Engineer: The target is a DUF5615 domain-containing protein from Bacteroidota. The site mixes charged and greasy side chains with backbone groups on helices and strands. How can a binder cover the nonpolar parts while compensating polar groups for the water they lose?

The target sequence is: MQPEWEIWIDVNISPAIAKWIRDETGIQTKSAYTLELYTLPDIEIYRKAKEYGNVILISKDADFPELISKQGAPPKLINIKIGNCNNQTLWELLKPHINKAINLLITDNIDIVEIDSVTR

The starting nanobody is: EVQLLESGGGEVQPGGSLRLSCAASGFTFSRSLMSWYRQAPGKQREWVSTITSDGDTDYAESVKGRFTISRDNAKNTLYLQMSSLRAEDTAVYYCARTIYIIRGGEIRVAADVWGQGTLVTVKP

Predicted complex (target, then binder):
């Protein structure tokens, strides 16, 4: 039986986004608040995700790409490059790409994918 | 600290060969998507080749059949074997760590770490 993947949303992304990702992808998605990660430094979040195993982190923070590149997957990462915006705008950026990003991470031997707000 | 250090550049006659090396440190090289880029005088830096962590390769059309990208994960080293060199291959060649980016619905590759470059000159 293959282990199921789980998505963890970093503290700088609203918990509302977690619900929308869960509904769109069918993958268990937890916010930093549900996981009680909001007071932890990035290295401790990384360690908890690594211990759990099949975790995809979603973050806007530049520190997670460095942690994963130095210390390895798991966890895997979707890194979002977007300026300040409301939740609906963020979701409109994510929705058309989130399943593609997840598929790259789960089915290919890829640890990090970036989603860029540039529409060209 | 993440570092990429190119070597192996130099002068070569048209039709000649060179092998570039890039020593990597400070990250998990064996899990990384690695690329070569080049910048000719007066031109923008352009993509040359990419190799995945699994060893799959891709090349710019201008170098296909002449250049071969490879990696040695045990030595944390990326290579570019260049053959049938032409004057238009004269450029500073850069090693890069790259990531996949989803932009405008397309999957692309972008560099997040650069080396300092090594000069390749193909004599006229």
């Amino acid at each position: 039986m293959q282990p199921e993947w789980e998505i963890w949303i970093d503290v700088n992304i609203s918990p509302a986004i977690a619900k929308w990702i869960r509904d769109e992808t069918g993958i268990q998605t937890k916010s930093a608040y549900t996981l009680e990660l909001y007071t932890l430094p990035d290295i401790e979040i990384y360690r908890k995700a690594k211990e759990y195993g099949n975790v995809i982190l979603i973050s806007k923070d530049a520190d997670f790409p460095e942690l994963i590149s130095k210390q390895g997957a798991p966890p895997k990462l979707i890194n979002i490059k977007i300026g300040n915006c409301n939740n609906q705008t963020l979701w409109e950026l994510l929705k058309p790409h989130i399943n593609k990003a997840i598929n790259l991470l789960i089915t290919d031997n890829i640890d990090i994918v970036e989603i860029d707000s540039v529409t060209r | 600290e993440v570092q990429l250090l190119e070597s192996g550049g130099g002068e070569v006659q048209p039709g000649g060969s060179l092998r570039l090396s890039c020593a990597a440190s400070g990250f998990t090289f064996s899990r990384s998507l690695m690329s070569w880029y080049r910048q000719a005088p007066g031109k923008q830096r352009e993509w040359v080749s990419t190799i995945t962590s699994d060893g799959d390769t891709d090349y710019a059309e201008s170098v296909k059949g002449r250049f071969t990208i490879s990696r040695d994960n045990a030595k944390n080293t990326l290579y570019l074997q260049m053959s049938s060199l032409r004057a238009e291959d004269t450029a500073v060649y850069y090693c890069a760590r790259t990531i996949y980016i989803i932009r405008g619905g397309e999957i692309r590759v972008a560099a997040d770490v650069w080396g300092q470059g090594t000069l390749v000159t193909v004599k006229p």

Analyst: The structures and the direction of every binding change are computed, with no confirmation by measurement. Numbering runs sequentially along each chain, without an antibody scheme. Each mutant is compared with the parent sequence, meaning the best design so far.

Engineer: G104T replaces a CDR3 glycine that grazes target His97, Val118 and Thr119. Is predicted binding improved or set back?

Analyst: Set back severely. The mutant has no reliable bound model. The loop may need glycine's small size or backbone freedom here.

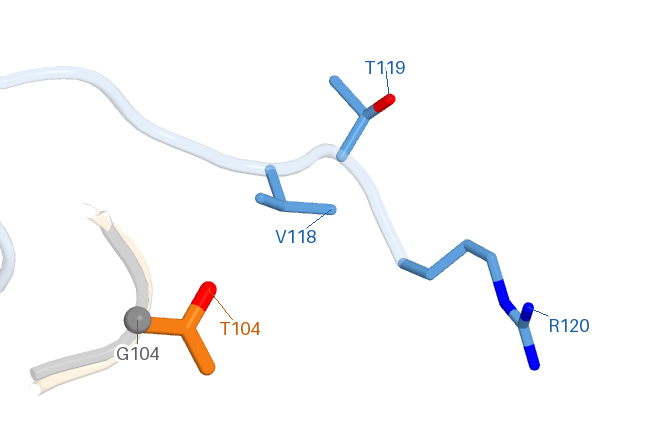
G104T near target Val118, Thr119 and Arg120, with the old side chain gray, the new orange and target residues blue. Only one of the repeated predictions is pictured each time, with dashes for its possible hydrogen bonds; the discussion ignores those that don't recur across predictions.

Engineer: Binder Arg103 rests against target Asp116 and Val118, forming a salt bridge with the aspartate. Does R103K strengthen or weaken the modelled complex?

Analyst: It weakens it greatly in the prediction, and no dependable pose emerges. Lysine keeps the charge, so arginine's reach or flat guanidinium group probably matters.

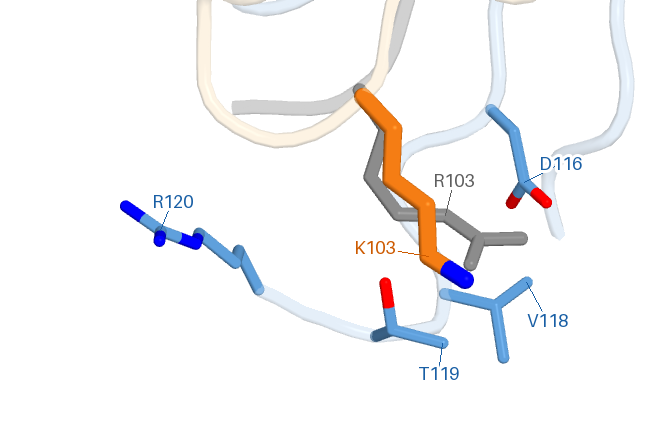
R103K with target Asp116, Val118, Thr119 and Arg120.

Engineer: CDR1's Thr28 pairs backbone to backbone with target Ser69, and its hydroxyl bonds to the backbone of Ser69 and Lys70. Would dropping T28V mean missing a better predicted binder?

Analyst: Yes, it is expected to bind better and becomes the parent sequence. Valine keeps only the backbone pairing. It is shaped like threonine, whose hydroxyl perhaps never repays the cost of shedding water.

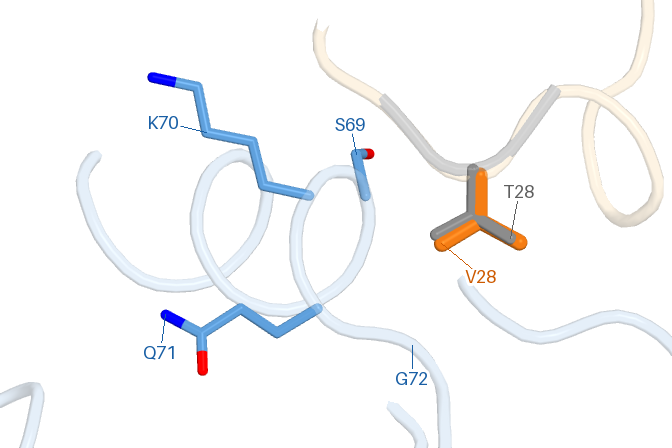
T28V with target Ser69 through Gly72.

Engineer: Binder Arg31 forms a salt bridge with target Asp111 and a hydrogen bond with Asn109, near the likewise positive Lys76. Classify the predicted effect of R31I on binding.

Analyst: Sharply decreased, with no trustworthy placement of the nanobody. Isoleucine's side chain can make neither polar interaction, which likely outweighs any relief from repulsion.

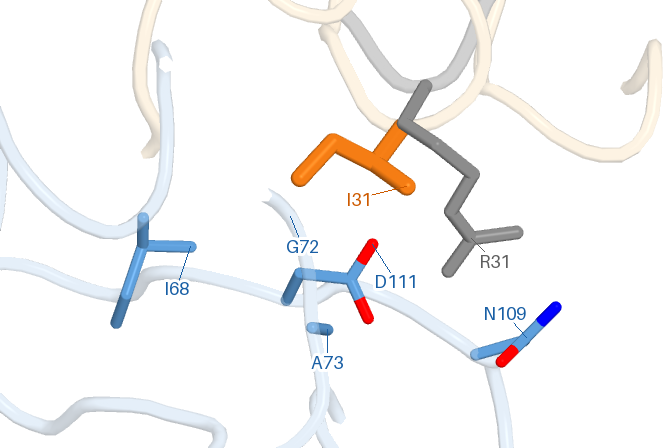
R31I with target Ile68, Gly72, Ala73, Asn109 and Asp111.

Engineer: CDR3's Arg97 only brushes target Glu66 and Ser69. Does R97S gain or lose computed affinity?

Analyst: It is predicted to lose a great deal. Serine makes no lasting target contact. Such light contacts hardly explain the loss, though a long, positive side chain near Glu66 may help.

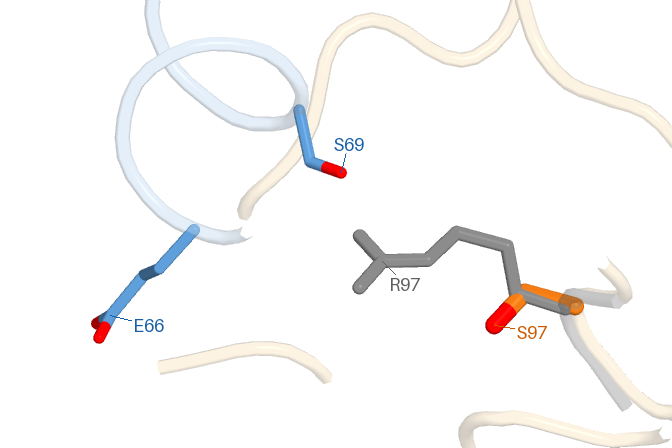
R97S with target Glu66 and Ser69.

Engineer: Back to binder Arg103, against target Asp116 and Val118. Does R103W make a stronger predicted partner?

Analyst: No, the prediction is a weaker one. Tryptophan lies along target Asp116, Ser117 and Val118 without the salt bridge, and binder Ile102 loses contact with target Ile115. A flat ring seems to replace only part of arginine's contribution.

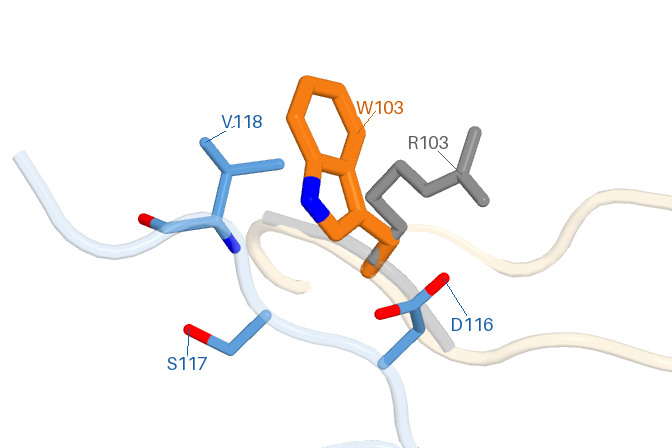
R103W with target Asp116, Ser117 and Val118.

Engineer: CDR2's Ser53 just reaches target Asn109. Is S53G an improvement or a regression?

Analyst: A predicted improvement, and it is carried forward. Glycine has no persistent contact, but binder Arg31 gains a hydrogen bond to the backbone of target Asn109. Removing the side chain may let neighbors settle closer.

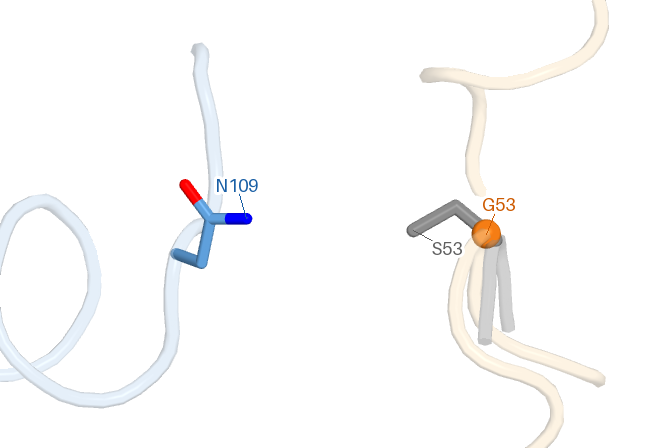
S53G with target Asn109.

Engineer: Binder Val28 pairs with the backbone of target Ser69. Does V28Y strengthen or weaken the modelled complex?

Analyst: It is predicted to weaken it. Tyrosine keeps the pairing and adds contact with target Gly72, so the contacts don't explain the decline. This position may prefer a compact side chain.

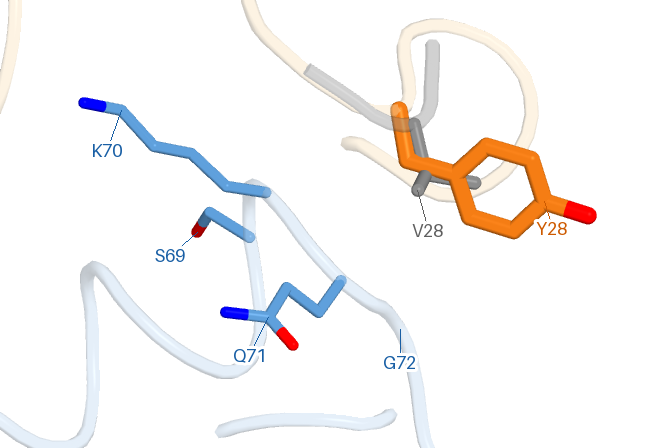
V28Y with target Ser69 through Gly72.

Engineer: CDR3's Ile107 leans on Lys100 and Leu104 in a target helix. Would skipping I107R mean missing a better predicted binder?

Analyst: No, computed binding falls steeply. Arginine forms a salt bridge with target Glu114, but the nanobody shifts. Binder Arg31 loses its bond to target Asn109's backbone, binder Ile101 leaves Glu114, and binder Arg97 loses the salt bridge it makes with target Glu66 in this parent. One new charge pair apparently cannot repay that disruption.

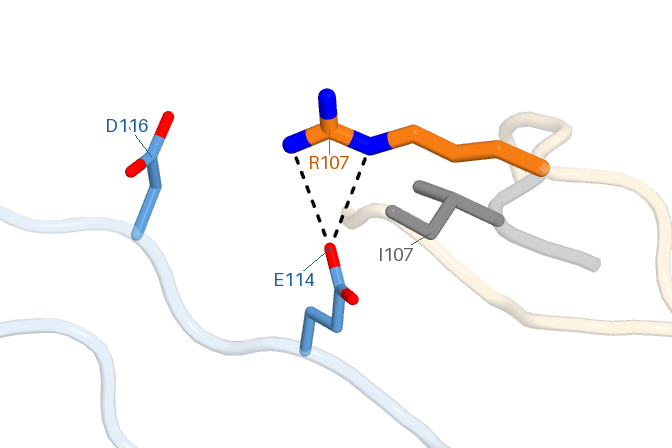
I107R with target Glu114 and Asp116, the old binder overlaid on the new pose.

Engineer: Binder Arg31 now bonds to target Asn109's backbone and side chain while holding Asp111. Is predicted binding with R31N increased, decreased or unchanged?

Analyst: Decreased, in the model. Asparagine touches and hydrogen-bonds to Asp111, but loses the salt bridge and the Asn109 bonds, probably the main cost. Binder Thr52 and Asp54 gain contact with target Asp108 and Asn109 respectively, while binder Asp56 nears the like-charged Asp108.

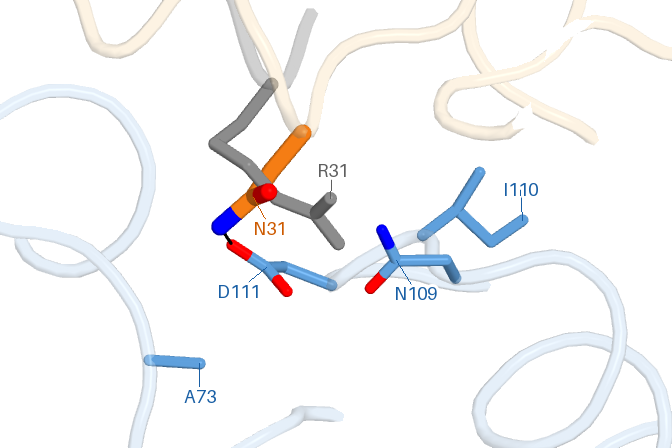
R31N with target Ala73, Asn109, Ile110 and Asp111.

Engineer: CDR2's Asp56 has no stable contact with the target. Does D56N gain or lose computed affinity?

Analyst: It gains predicted affinity, and the replacement joins the parent sequence. Asparagine has no stable contact either, so contacts offer no explanation. Removing a negative charge might ease repulsion from acidic target residues.

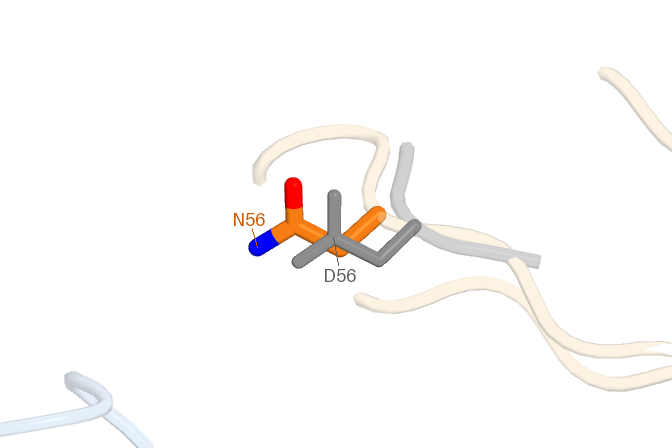
D56N, with no target residue close enough to draw.

Engineer: The backbone of binder Gly105 hydrogen-bonds to target Lys100. Does G105T give the target a stronger modelled partner?

Analyst: No, a weaker one is predicted. Threonine only skims Lys100, and the bond is gone. A branched side chain may disfavor the loop shape that presents this backbone.

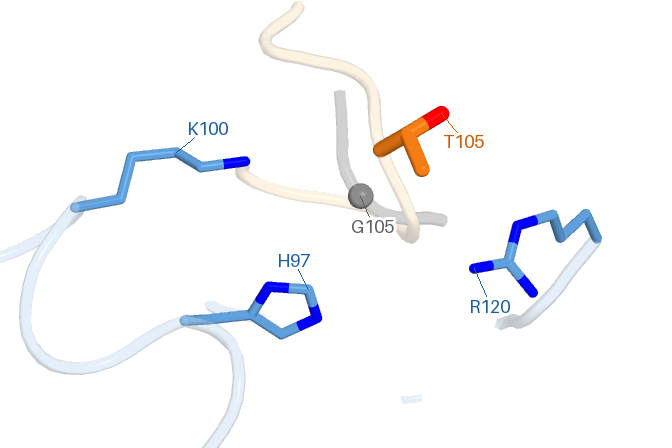
G105T with target His97, Lys100 and Arg120.

Engineer: Binder Ile102 nestles among target His97, Lys100, Ala101, Val113 and Ile115, pairing its backbone with Glu114 and Asp116. Is I102S an improvement or a regression?

Analyst: A large predicted regression, with no convincing bound arrangement. Small, polar serine presumably cannot fill the nonpolar space between helix and strand.

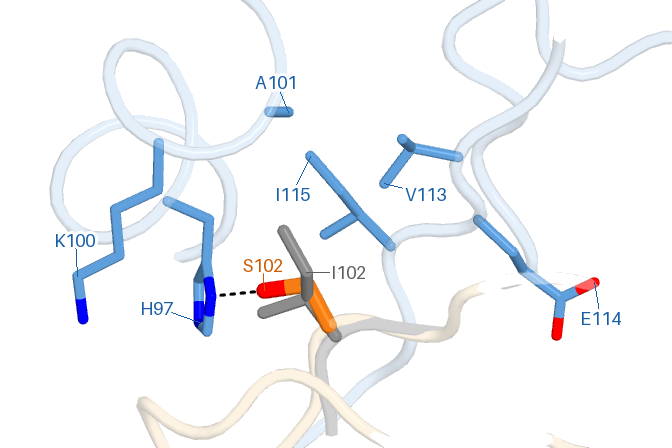
I102S with target His97, Lys100, Ala101 and Val113 through Ile115.

Engineer: Binder Tyr100 lies against target Leu104 and Ile110 and pairs with Glu114's backbone. Does Y100W strengthen or weaken the modelled complex?

Analyst: It is expected to weaken it greatly. Tryptophan keeps Ile110 and the pairing, but loses Leu104, which binder Ile102 now touches. The larger ring may fit poorly, although these modest changes don't fully explain the drop.

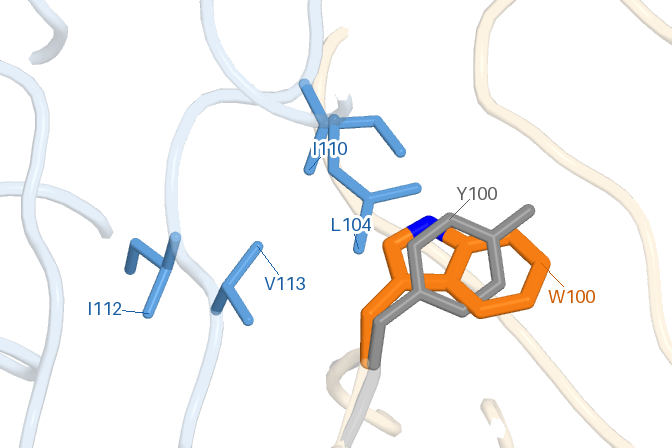
Y100W with target Leu104, Ile110, Ile112 and Val113.

Engineer: Binder Arg97 has its salt bridge with target Glu66. Would leaving out R97K mean missing a better predicted binder?

Analyst: No, predicted binding is about the same, so arginine stays. Lysine hydrogen-bonds to target Ser69 instead. Given the serine mutant, length and positive charge may matter more than that particular bridge.

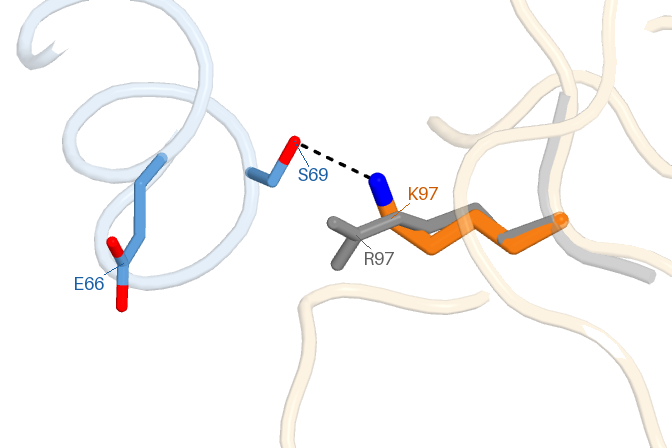
R97K with target Glu66 and Ser69.

Engineer: CDR1's Phe27 lightly touches target Ser69 and Lys70. Classify the predicted effect of F27N on binding.

Analyst: Greatly decreased, as computed. Asparagine grazes target Lys70 and Gln71. Binder Val28, Arg97 and Ile101 lose their respective links to target Ser69, Glu66 and Asp116, while binder Arg31, Asp54 and Tyr100 gain contacts with target Asp111, Asn109 and Asp108. The phenylalanine ring may support the loop's shape.

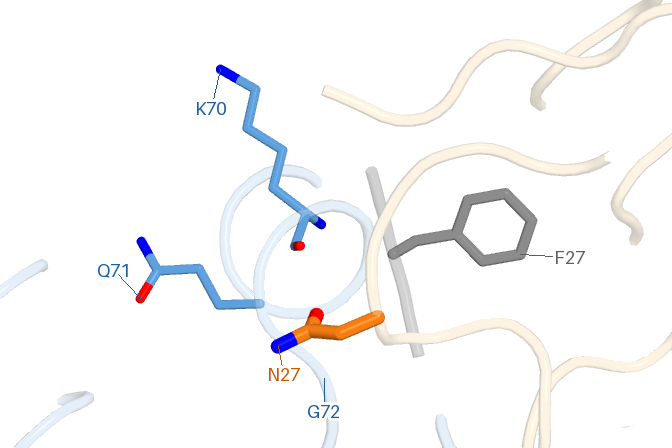
F27N with target Lys70, Gln71 and Gly72, the old binder overlaid on the new pose.

Engineer: Which design comes out best overall?

Analyst: T28V+S53G+D56N, predicted to bind far better than the start, with a confidently modelled interface.

Its sequence is: EVQLLESGGGEVQPGGSLRLSCAASGFVFSRSLMSWYRQAPGKQREWVSTITGDGNTDYAESVKGRFTISRDNAKNTLYLQMSSLRAEDTAVYYCARTIYIIRGGEIRVAADVWGQGTLVTVKP

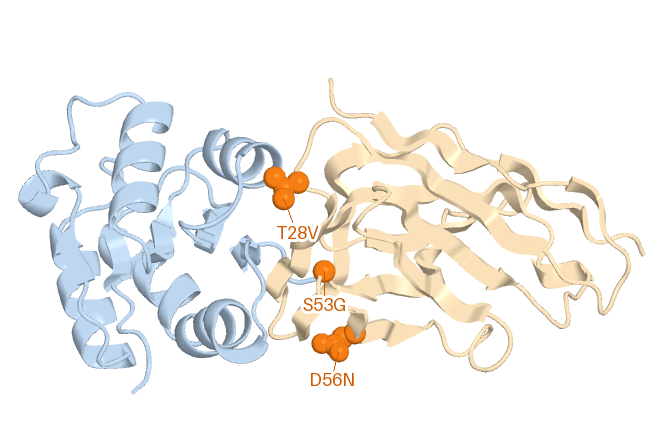
The final complex, target pale blue and binder pale orange, with side chains that differ from the start as orange spheres.

Engineer: What does this target want from a binder?

Analyst: The predictions favor a CDR3 that pairs its backbone with target Glu114 and Asp116 while binder Tyr100, Ile102 and Ile107 cover the adjoining nonpolar surface. Around that core, they favor binder Arg31 facing target Asp111, binder Arg103 facing target Asp116, and arginine or lysine at binder position 97 near target Glu66 and Ser69.

Elsewhere in the binder, they prefer Phe27, compact nonpolar Val28, neutral Asn56, and glycine at 53, 104 and 105. They argue against bulkier rings at 28 or 100, polar or charged replacements for the core isoleucines, and treating a residue as dispensable because it scarcely meets the target.